Side-chain replacements in an antibody Fv against ribosomal protein bS1A

The target was the S1 motif domain of small ribosomal subunit protein bS1A from Synechocystis sp.

Target sequence: GDIVAGTVFSMESRGALIDIGAKTAAYIPIQEMSINRVDDPEEVLQPNETREFFILTDENEDGQLTLSIR

Starting Fv, with heavy (HC) and light (LC) chains each numbered sequentially: VH: QVQLVQSGAEVKKPGSSVKVSCKASGYTFTPSEFSWVRQAPGQGLEYLGYIDMVNLLANYNEKFKGRVTITADKSTSTAYMELSSLRSEDTAVYYCARLSYDLKTGIQTMVWGQGTMVTVSS VL: DVVMTQSPLSLPVTLGQPASISCRSSQSLLNSFGYNLLNWFQQRPGQSPRRLIYKASIRDSGVPDRFSGSGSGTDFTLKISRVEAEDVGVYYCMQDKGQPPTFGQGTKLEIK

Predicted complex (target, then binder):
């Protein structure tokens, strides 16, 4: 699938907000951060880390994307 | 303004199952999850699990894994919680709560349903 | 499971006076991003819970600024700067760092 570069700027309880250079942030759910159960999501993503993400769903009406590492 | 409406009260016999629904109404453009929490009469709150509405994957409190199933219908913005092998100690008010993220601002919003009383008696 | 301990369990307060509720966790709630994954909820008599505070100190939308949260690690406090009649109810803290999420036993706030 499609790939986008993004920077982790916030970790939420069950997901993270990713700056992809767009008008709005993208979102990655914790279940999309690894094929295995993530015990500590900070082991997968670091603050201000830039990396590539797969696009999980197409943009909604507000241009919001959801992402995956899997 | 999002509102959550839960299905009506249920009276069940031990050993049976109950399925509670929780429908979100209003605009729901953002990533969200539905959590389920219960409260036995005169007691505190107990977490059951949640379902992520982006990927429809559920996560359960291990205490209830095997008896609880959480599902959702994305097209109707409705979450479901089914509890099987009911016992008298499962008598409680069951709440759904929806957490959502405004990706423009980073602000979280949480709303709660009105609760569903489930009574398990012989 | 992470044990959450609240004090006091009963809190009679004179209208217009401040109130303070303590919550202690059996494990640190601070993550490597610098967030404390601690929530505060209000449950008015006969109503569903309502989240007041998340990440220990961030007020939820629509929550009056007389409510504030503070603390880090294992010790947290919810403060109400001036108690109003509508503040009567039970207050719960909840941690969302360890699995499963767990709640404190509740603090019943009453007007005396």
């Amino acid at each position: 699938g499609d790939i986008v570069a993004g920077t982790v700027f916030s970790m939420e309880s069950r997901g993270a907000l990713i700056d992809i250079g767009a008008k709005t942030a993208a979102y990655i759910p914790i279940q999309e951060m690894s094929i295995n159960r993530v015990d500590d999501p900070e082991e997968v993503l670091q603050p201000n880390e830039t990396r590539e993400f797969f696009i999980l769903t197409d943009e909604n009406e507000d241009g919001q994307l959801t992402l995956s590492i899997r | 303004q999002v509102q959550l409406v839960q299905s009506g009260a249920e009276v069940k016999k031990p050993g049976s199952s109950v399925k509670v629904s929780c429908k979100a109404s209003g605009y729901t453009f953002t990533p969200s999850e539905f959590s389920w929490v219960r409260q036995a009469p005169g007691q505190g709150l107990e977490y059951l699990g949640y379902i992520d509405m982006v990927n429809l994957l559920a996560n359960y409190n291990e205490k209830f894994k095997g008896r609880v199933t959480i599902t959702a219908d994305k097209s109707t913005s409705t979450a479901y919680m089914e509890l099987s092998s009911l016992r008298s100690e499962d008598t409680a008010v069951y709440y759904c709560a929806r957490l959502s993220y405004d990706l423009k601002t980073g602000i979280q919003t949480m709303v709660w349903g009105q609760g569903t009383m489930v009574t398990v008696s012989s | 499971d992470v044990v959450m301990t609240q004090s006091p369990l009963s809190l009679p307060v004179t209208l217009g006076q401040p109130a303070s509720i303590s919550c202690r966790s059996s494990q640190s709630l601070l993550n490597s991003f610098g967030y404390n994954l601690l929530n505060w909820f209000q449950q008015r008599p006969g109503q569903s819970p309502r989240r007041l505070i998340y990440k220990a100190s961030i007020r939820d939308s629509g929550v009056p600024d007389r409510f504030s949260g503070s603390g880090s690690g294992t010790d947290f406090t919810l403060k109400i700067s001036r108690v109003e009649a509508e503040d009567v109810g039970v207050y719960y803290c909840m941690q969302d760092k360890g699995q499963p999420p767990t709640f404190g036993q509740g603090t019943k706030l009453e007007i005396k």

All structures and effects on binding were computed rather than measured.

The first variant combined LC F33I and LC Y35I, and swapping them into the starting design impaired predicted binding. LC Phe33 had rested against target Val8, Met11, Gln46 and Pro47, whereas LC Tyr35 only grazed target Ser10 and Met11. The variant could not be placed reliably on the target, so its contacts were unknown. Loss of the broad phenyl ring was a plausible cause, but the replacements were not tested separately. The starting design remained the incumbent, the best design so far.

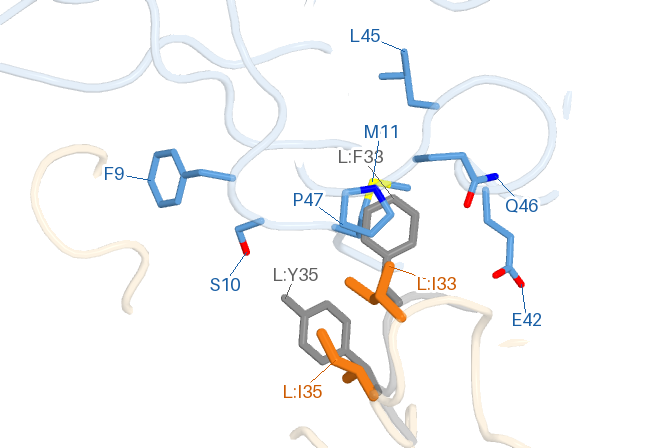
LC F33I and LC Y35I near target Ser10, Met11, Gln46 and Pro47, with old side chains gray, new ones orange and target residues blue. These views use one predicted model apiece and draw its polar contacts as dashes; the text counts only contacts that most of the models share.

HC N59Y against the incumbent was a tie in predicted binding. HC Asn59 had made only glancing contact with target Arg37, and the larger tyrosine packed against it. Aromatic rings often lie favorably against arginine, but this added contact brought no evident benefit, and the replacement was not kept.

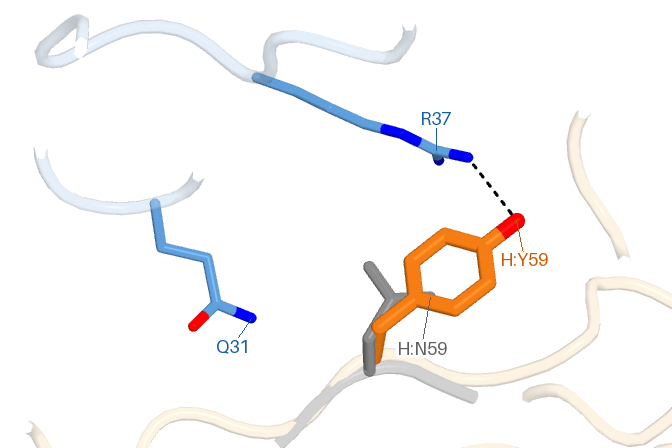
HC N59Y beside target Gln31 and Arg37.

For HC P31G with LC I58N, the prediction was, in short, worse binding. HC Pro31 had packed against target Tyr27, while LC Ile58 had no consistent contact with the target. No dependable model of the new complex emerged. Glycine may have cost the loop both a packing surface and the stiffness of proline, although an indirect effect of the LC replacement could not be excluded.

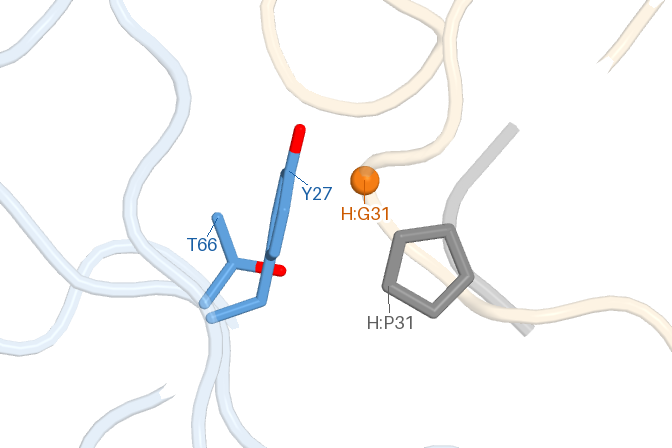
HC P31G beside target Tyr27 and Thr66.

With HC G106L and LC P101D in place, the Fv was predicted to outbind the incumbent. HC Gly106 had merely brushed target Leu17, whereas leucine reached target Phe9 on a strand. LC Pro101 had scarcely met target Arg14, whereas aspartate formed a salt bridge with it. Either the hydrophobic contact or the charge pair could have supplied the gain, and both replacements were carried forward in the new incumbent.

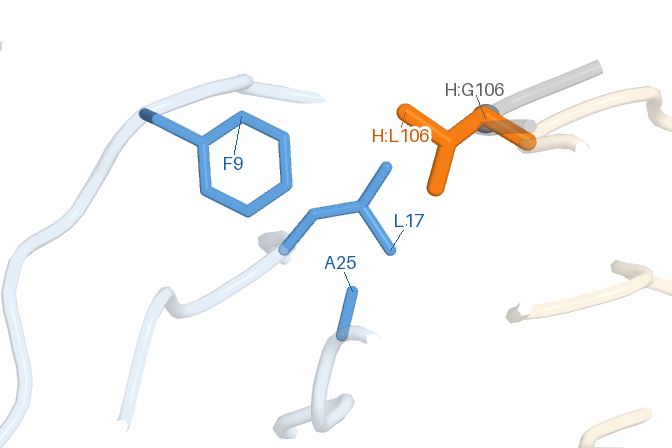
HC G106L among target Phe9, Leu17 and Ala25.

When HC D52L and HC L57T were applied, computed binding went down. HC Asp52 had lain against target Pro29, but leucine leaned on target Arg14 instead. HC Thr57 still touched target Gln31 but lacked the earlier backbone hydrogen bond to it. Hydrogen bonds from HC Tyr50 to target Gln31 and from HC Asn55 to target Glu32 also disappeared, suggesting that this HC loop fitted the target's short helix less well. The pair was discarded.

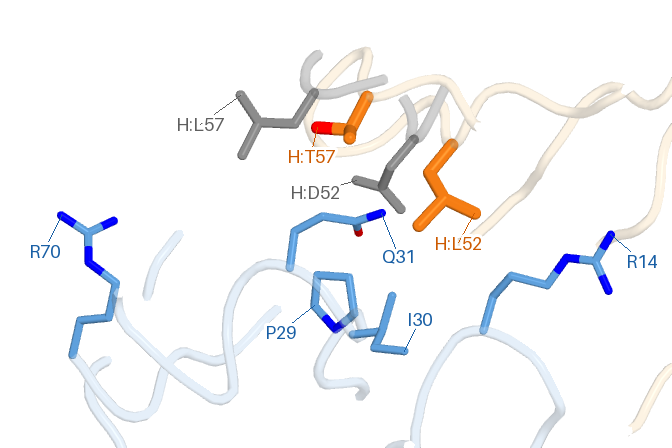
HC D52L and HC L57T near target Arg14, Pro29 and Gln31.

The variant carrying HC L103I and LC S32R was predicted to bind less tightly than the incumbent. HC Leu103 had nestled against target Ala25, Ala26, Tyr27 and Gln64, with a main-chain hydrogen bond to Ala25. Isoleucine, which branches closer to the backbone, touched target Leu17 and Gln64 and lacked that bond, and HC Leu106 came away from target Phe9. LC Arg32 added packing with target Glu42 and a hydrogen bond to target Gln46, but these apparently did not compensate.

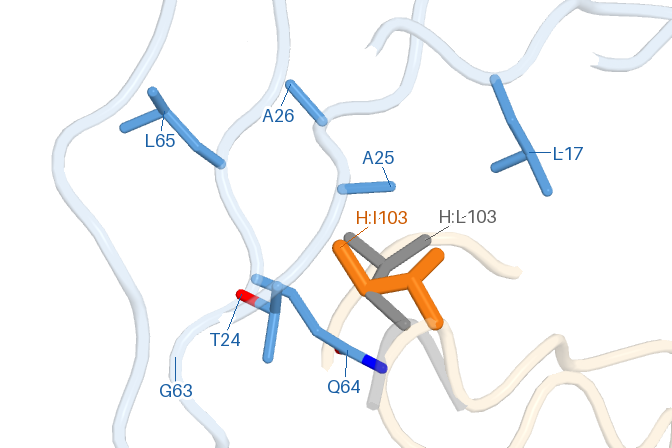
HC L103I among target Leu17, Ala25, Ala26 and Gln64.

Swapped into the incumbent, HC Y50K and HC Y101L severely impaired predicted binding. HC Tyr50 had packed against target Arg14 and hydrogen-bonded to target Gln31, and HC Tyr101 had covered target Glu12 and Tyr27. The variant had no trustworthy bound arrangement. Removing both rings and putting a positive charge near an arginine could account for the large loss, though the share of each replacement was unknown.

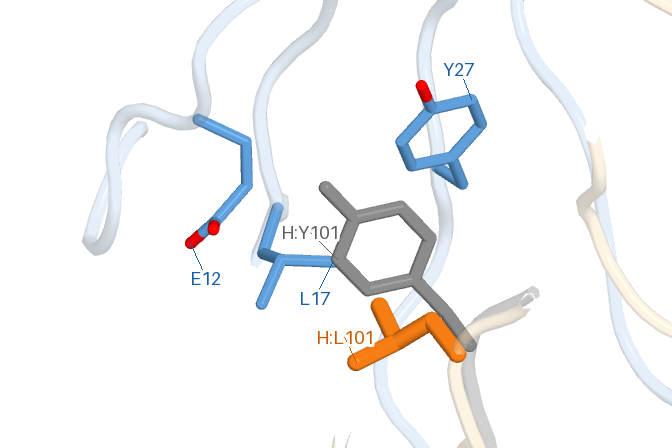
HC Y101L, laid onto the earlier design's pose, near target Glu12, Leu17 and Tyr27.

Between HC F29H and the incumbent, computed binding was about even. HC Phe29 had packed against target Asn60, while the smaller, more polar histidine only skimmed target Asn60 and Gln64. Close packing on this target loop therefore seemed dispensable at this position. The incumbent stood.

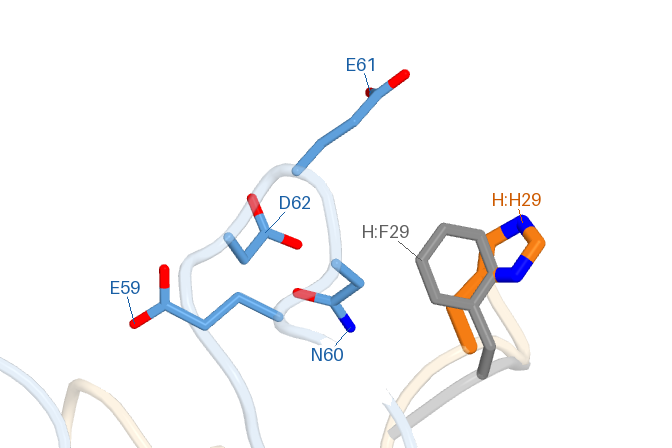
HC F29H beside the target loop from Glu59 to Asp62.

The verdict on HC Y50D with HC V54S was weaker predicted binding. HC Asp50 formed a salt bridge with target Arg14, but the tyrosine's hydrogen bond to target Gln31 vanished, as did the bridge from HC Glu33 to that arginine. HC Ser54 hardly reached target Pro29 and Thr66, where valine had packed. The variant had thus traded one charge pair for another while giving up nonpolar contact, which may explain the decline.

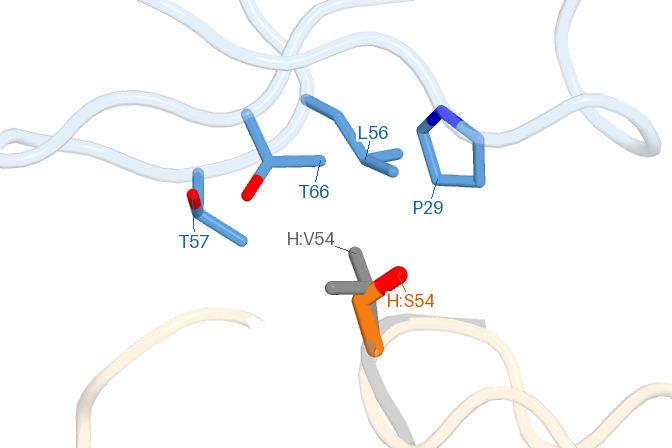
HC V54S near target Pro29, Leu56 and Thr66.

Carrying HC L103A and HC K104P, the modelled Fv appeared to underperform the incumbent. Alanine kept only the contact with target Gln64, losing the packing along target Ala25 to Tyr27 and the main-chain hydrogen bond. HC Lys104 had rested on target Thr24, whereas proline met target Asp62, and HC Asp102 now lay close to that same negative charge. Both lost packing and repulsion from a shifted loop were reasonable explanations.

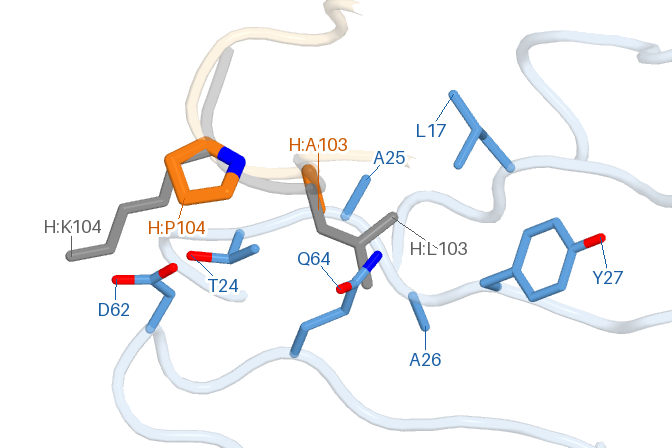
HC L103A and HC K104P near target Thr24, Ala25, Tyr27, Asp62 and Gln64.

Once HC P31E and LC S32I were introduced, predicted binding fell. HC Glu31 preserved the packing on target Tyr27 and added a hydrogen bond to target Thr66. LC Ile32 retained the backbone hydrogen bond to target Glu42 and extended its packing from target Pro47 to Glu42 and Gln46. These local gains did not explain the result. The cost may have lain elsewhere, since HC Val54 left target Pro29 and LC Lys97 lost a salt bridge with target Asp40.

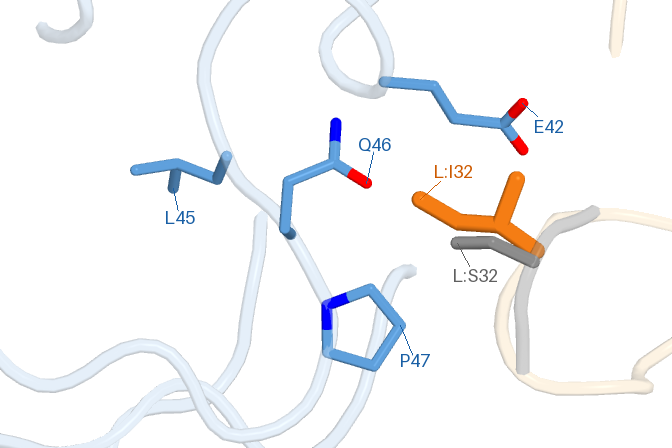
LC S32I beside target Glu42, Gln46 and Pro47.

The LC K55M variant was expected to hold the target less tightly than the incumbent. LC Lys55 had formed a salt bridge with target Glu12. Methionine, similar in length but uncharged, could only pack against it. HC Tyr101 gained a hydrogen bond to the same glutamate, while the contacts of HC Val54 with target Pro29 and LC Lys97 with target Asp40 were again lost. Because this replacement came alone, it pointed to the value of a positive charge here.

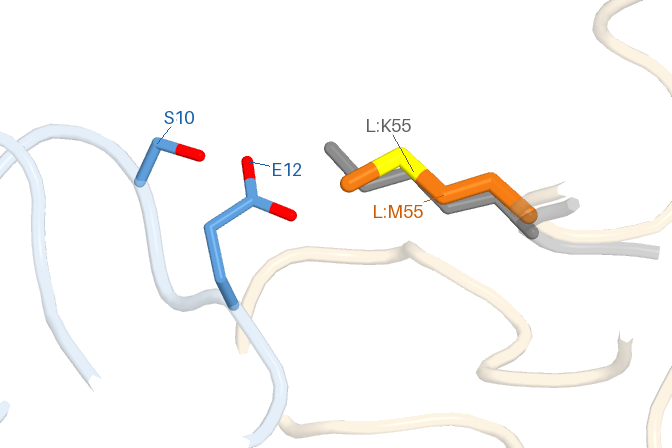
LC K55M beside target Ser10 and Glu12.

Placed in the incumbent, HC K104G and LC D96T left predicted binding essentially unaltered. Glycine gave up most of the lysine's contact with target Thr24. Threonine lost the aspartate's hydrogen bond and packing with target Ser13, remaining only loosely in touch with target Ser13 and Arg14. Neither original side chain seemed essential, but the variant offered no advantage and was set aside.

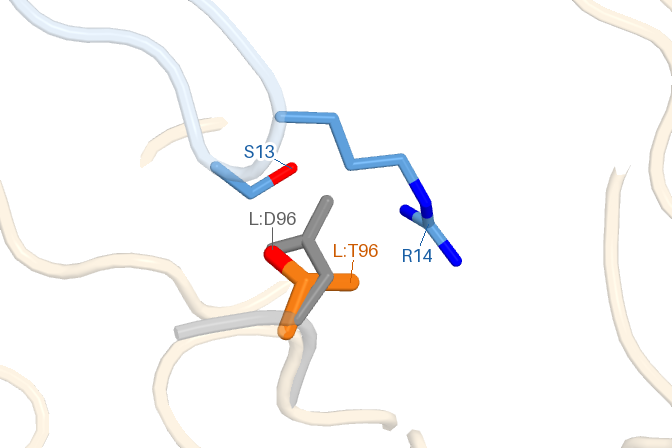
LC D96T beside target Ser13 and Arg14.

HC E33T against the incumbent gave a large predicted advantage to the variant. Threonine still packed against target Arg14 but could not make the glutamate's salt bridge. Around it, HC Ser35 replaced HC Tyr47 as a hydrogen-bond partner of that arginine, and target Tyr27 gained a hydrogen bond from HC Asp52 and packing from HC Val54. HC Tyr50 and HC Leu57 lost their hydrogen bonds to target Gln31. With LC Asp101 already offering the arginine a countercharge, the shorter side chain may have let the surfaces settle together better. This variant became the incumbent.

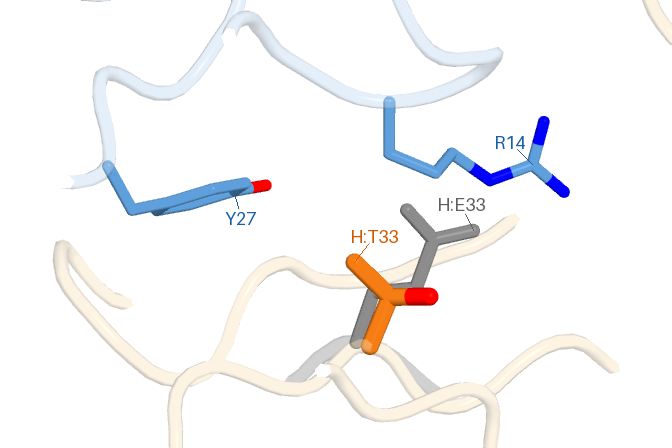
HC E33T near target Arg14 and Tyr27.

For HC F29H with LC Y35L, the computed outlook was better binding. HC Phe29, by now packed against target Glu61, gave way to a histidine that lightly touched the same loop. LC Tyr35 had packed against target Ser10, while leucine only grazed target Ser10 to Glu12. These lighter contacts did not explain the gain, although HC Leu57 recovered its backbone hydrogen bond to target Gln31. HC F29H alone had been neutral, but in an earlier incumbent, so the credit could not be firmly assigned. Both replacements were carried forward.

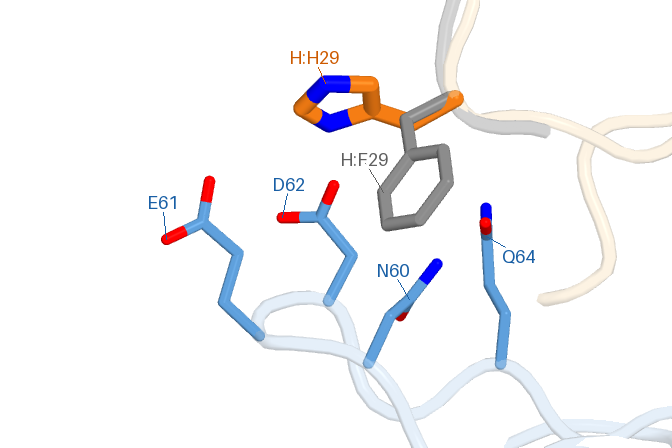
HC F29H beside target Asn60, Glu61, Asp62 and Gln64.

With LC L35D in place, the Fv was predicted to match the incumbent. Aspartate put a negative charge near target Glu12, which leucine had only brushed. HC Leu57 lost its hydrogen bond to target Gln31, but HC Glu62 gained a salt bridge with target Arg37 and LC Ser32 packed against target Pro47. The gains and losses may have cancelled, and leucine was retained.

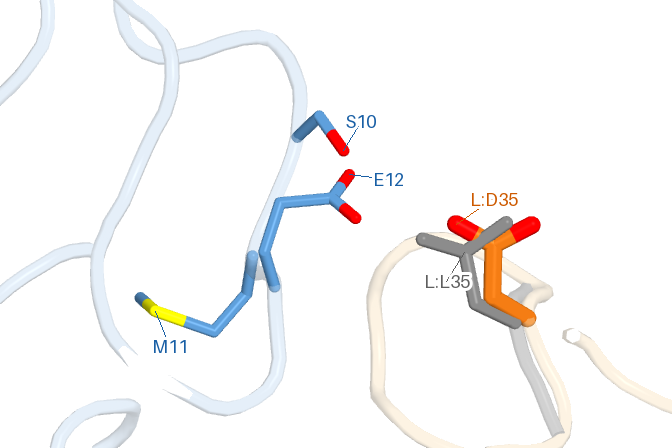
LC L35D near target Ser10, Met11 and Glu12.

When HC Q108E and LC S32K were applied, computed binding stayed roughly flat. HC Gln108 had hydrogen-bonded to target Glu12, and glutamate instead set a like charge beside it. LC Lys32 kept the backbone hydrogen bond to target Glu42 and exchanged the serine's side-chain bond for packing on target Glu42 and Pro47. Either that packing offset the repulsion or both effects were small. Neither replacement was adopted.

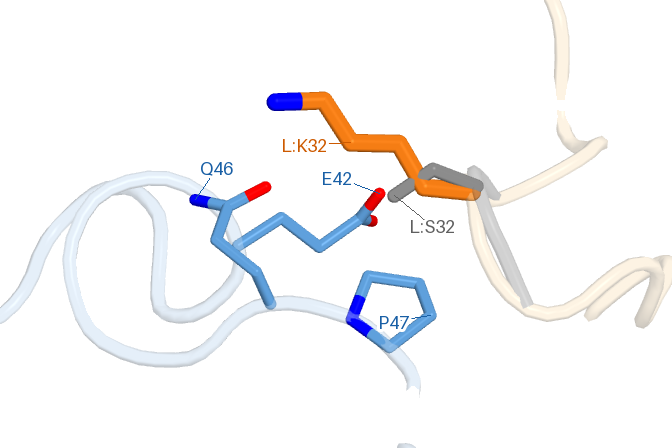
LC S32K beside target Glu42, Gln46 and Pro47.

The variant with HC Y50F and HC V54W was modelled as binding less tightly than the incumbent. Phenylalanine preserved the packing on target Arg14 and also touched target Gln31. HC Val54 had fitted against target Tyr27, Pro29 and Thr66, whereas tryptophan lay against target Thr57 and Thr66, and HC Asp52 lost its hydrogen bond to target Tyr27. New polar contacts with target Gln31 and Arg37 did not rescue the variant. The indole may have been too bulky for the site, though its effect was not isolated.

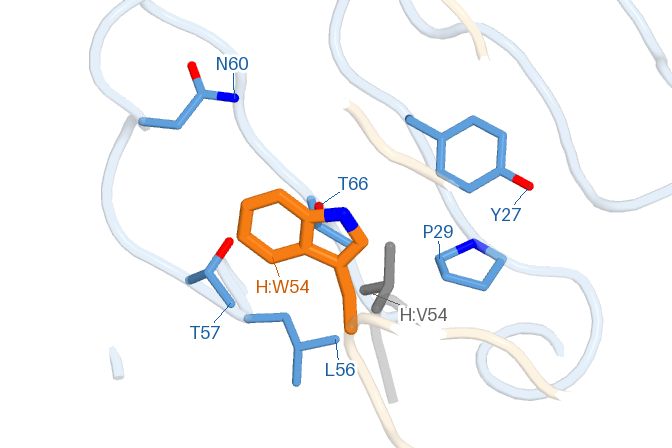
HC V54W among target Tyr27, Pro29, Thr57 and Thr66.

The best design overall carried HC F29H, HC E33T, HC G106L, LC Y35L and LC P101D. It was predicted to bind far better than the starting design, and its interface was modelled with confidence.

Final sequence: VH: QVQLVQSGAEVKKPGSSVKVSCKASGYTHTPSTFSWVRQAPGQGLEYLGYIDMVNLLANYNEKFKGRVTITADKSTSTAYMELSSLRSEDTAVYYCARLSYDLKTLIQTMVWGQGTMVTVSS VL: DVVMTQSPLSLPVTLGQPASISCRSSQSLLNSFGLNLLNWFQQRPGQSPRRLIYKASIRDSGVPDRFSGSGSGTDFTLKISRVEAEDVGVYYCMQDKGQPDTFGQGTKLEIK

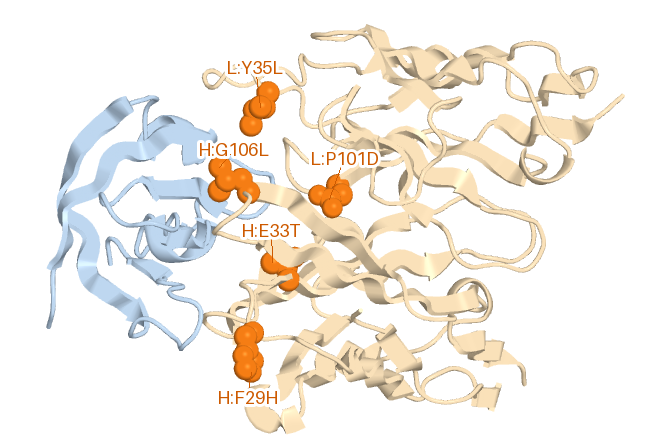
The whole final complex, with the target pale blue, the binder pale orange and side chains that differ from the start as orange spheres.

Taken together, the predictions favored well-fitted nonpolar side chains over the target's strands. These were HC Leu103 along target Ala25 to Tyr27, with its main-chain hydrogen bond intact, HC Leu106 on target Phe9, and HC Pro31, HC Val54 and HC Tyr101 around target Tyr27. LC Phe33 spread an aromatic ring over target Val8 to Met11, Gln46 and Pro47, while HC Asn55 and HC Leu57 met the target helix at Glu32 and Gln31. Most of these preferences rested on paired replacements or on contacts alone.

The clearest evidence concerned two charged loop residues. At target Glu12, the predictions favored the positive charge of LC Lys55. At target Arg14, they strongly favored a small, neutral threonine over glutamate at HC position 33, in a setting where HC Tyr50 supplied a ring, HC Ser35 a hydrogen bond and LC Asp101 the countercharge.

HC positions 29, 59 and 104 and LC positions 35 and 96 tolerated some change. The predictions disfavored variants that shortened or rebranched HC Leu103, made HC Val54 polar or bulky, replaced HC Pro31 or HC Asp52, or removed the aromatic rings of HC Tyr50, HC Tyr101 or LC Phe33. An added contact or salt bridge was not by itself a sign of better predicted binding.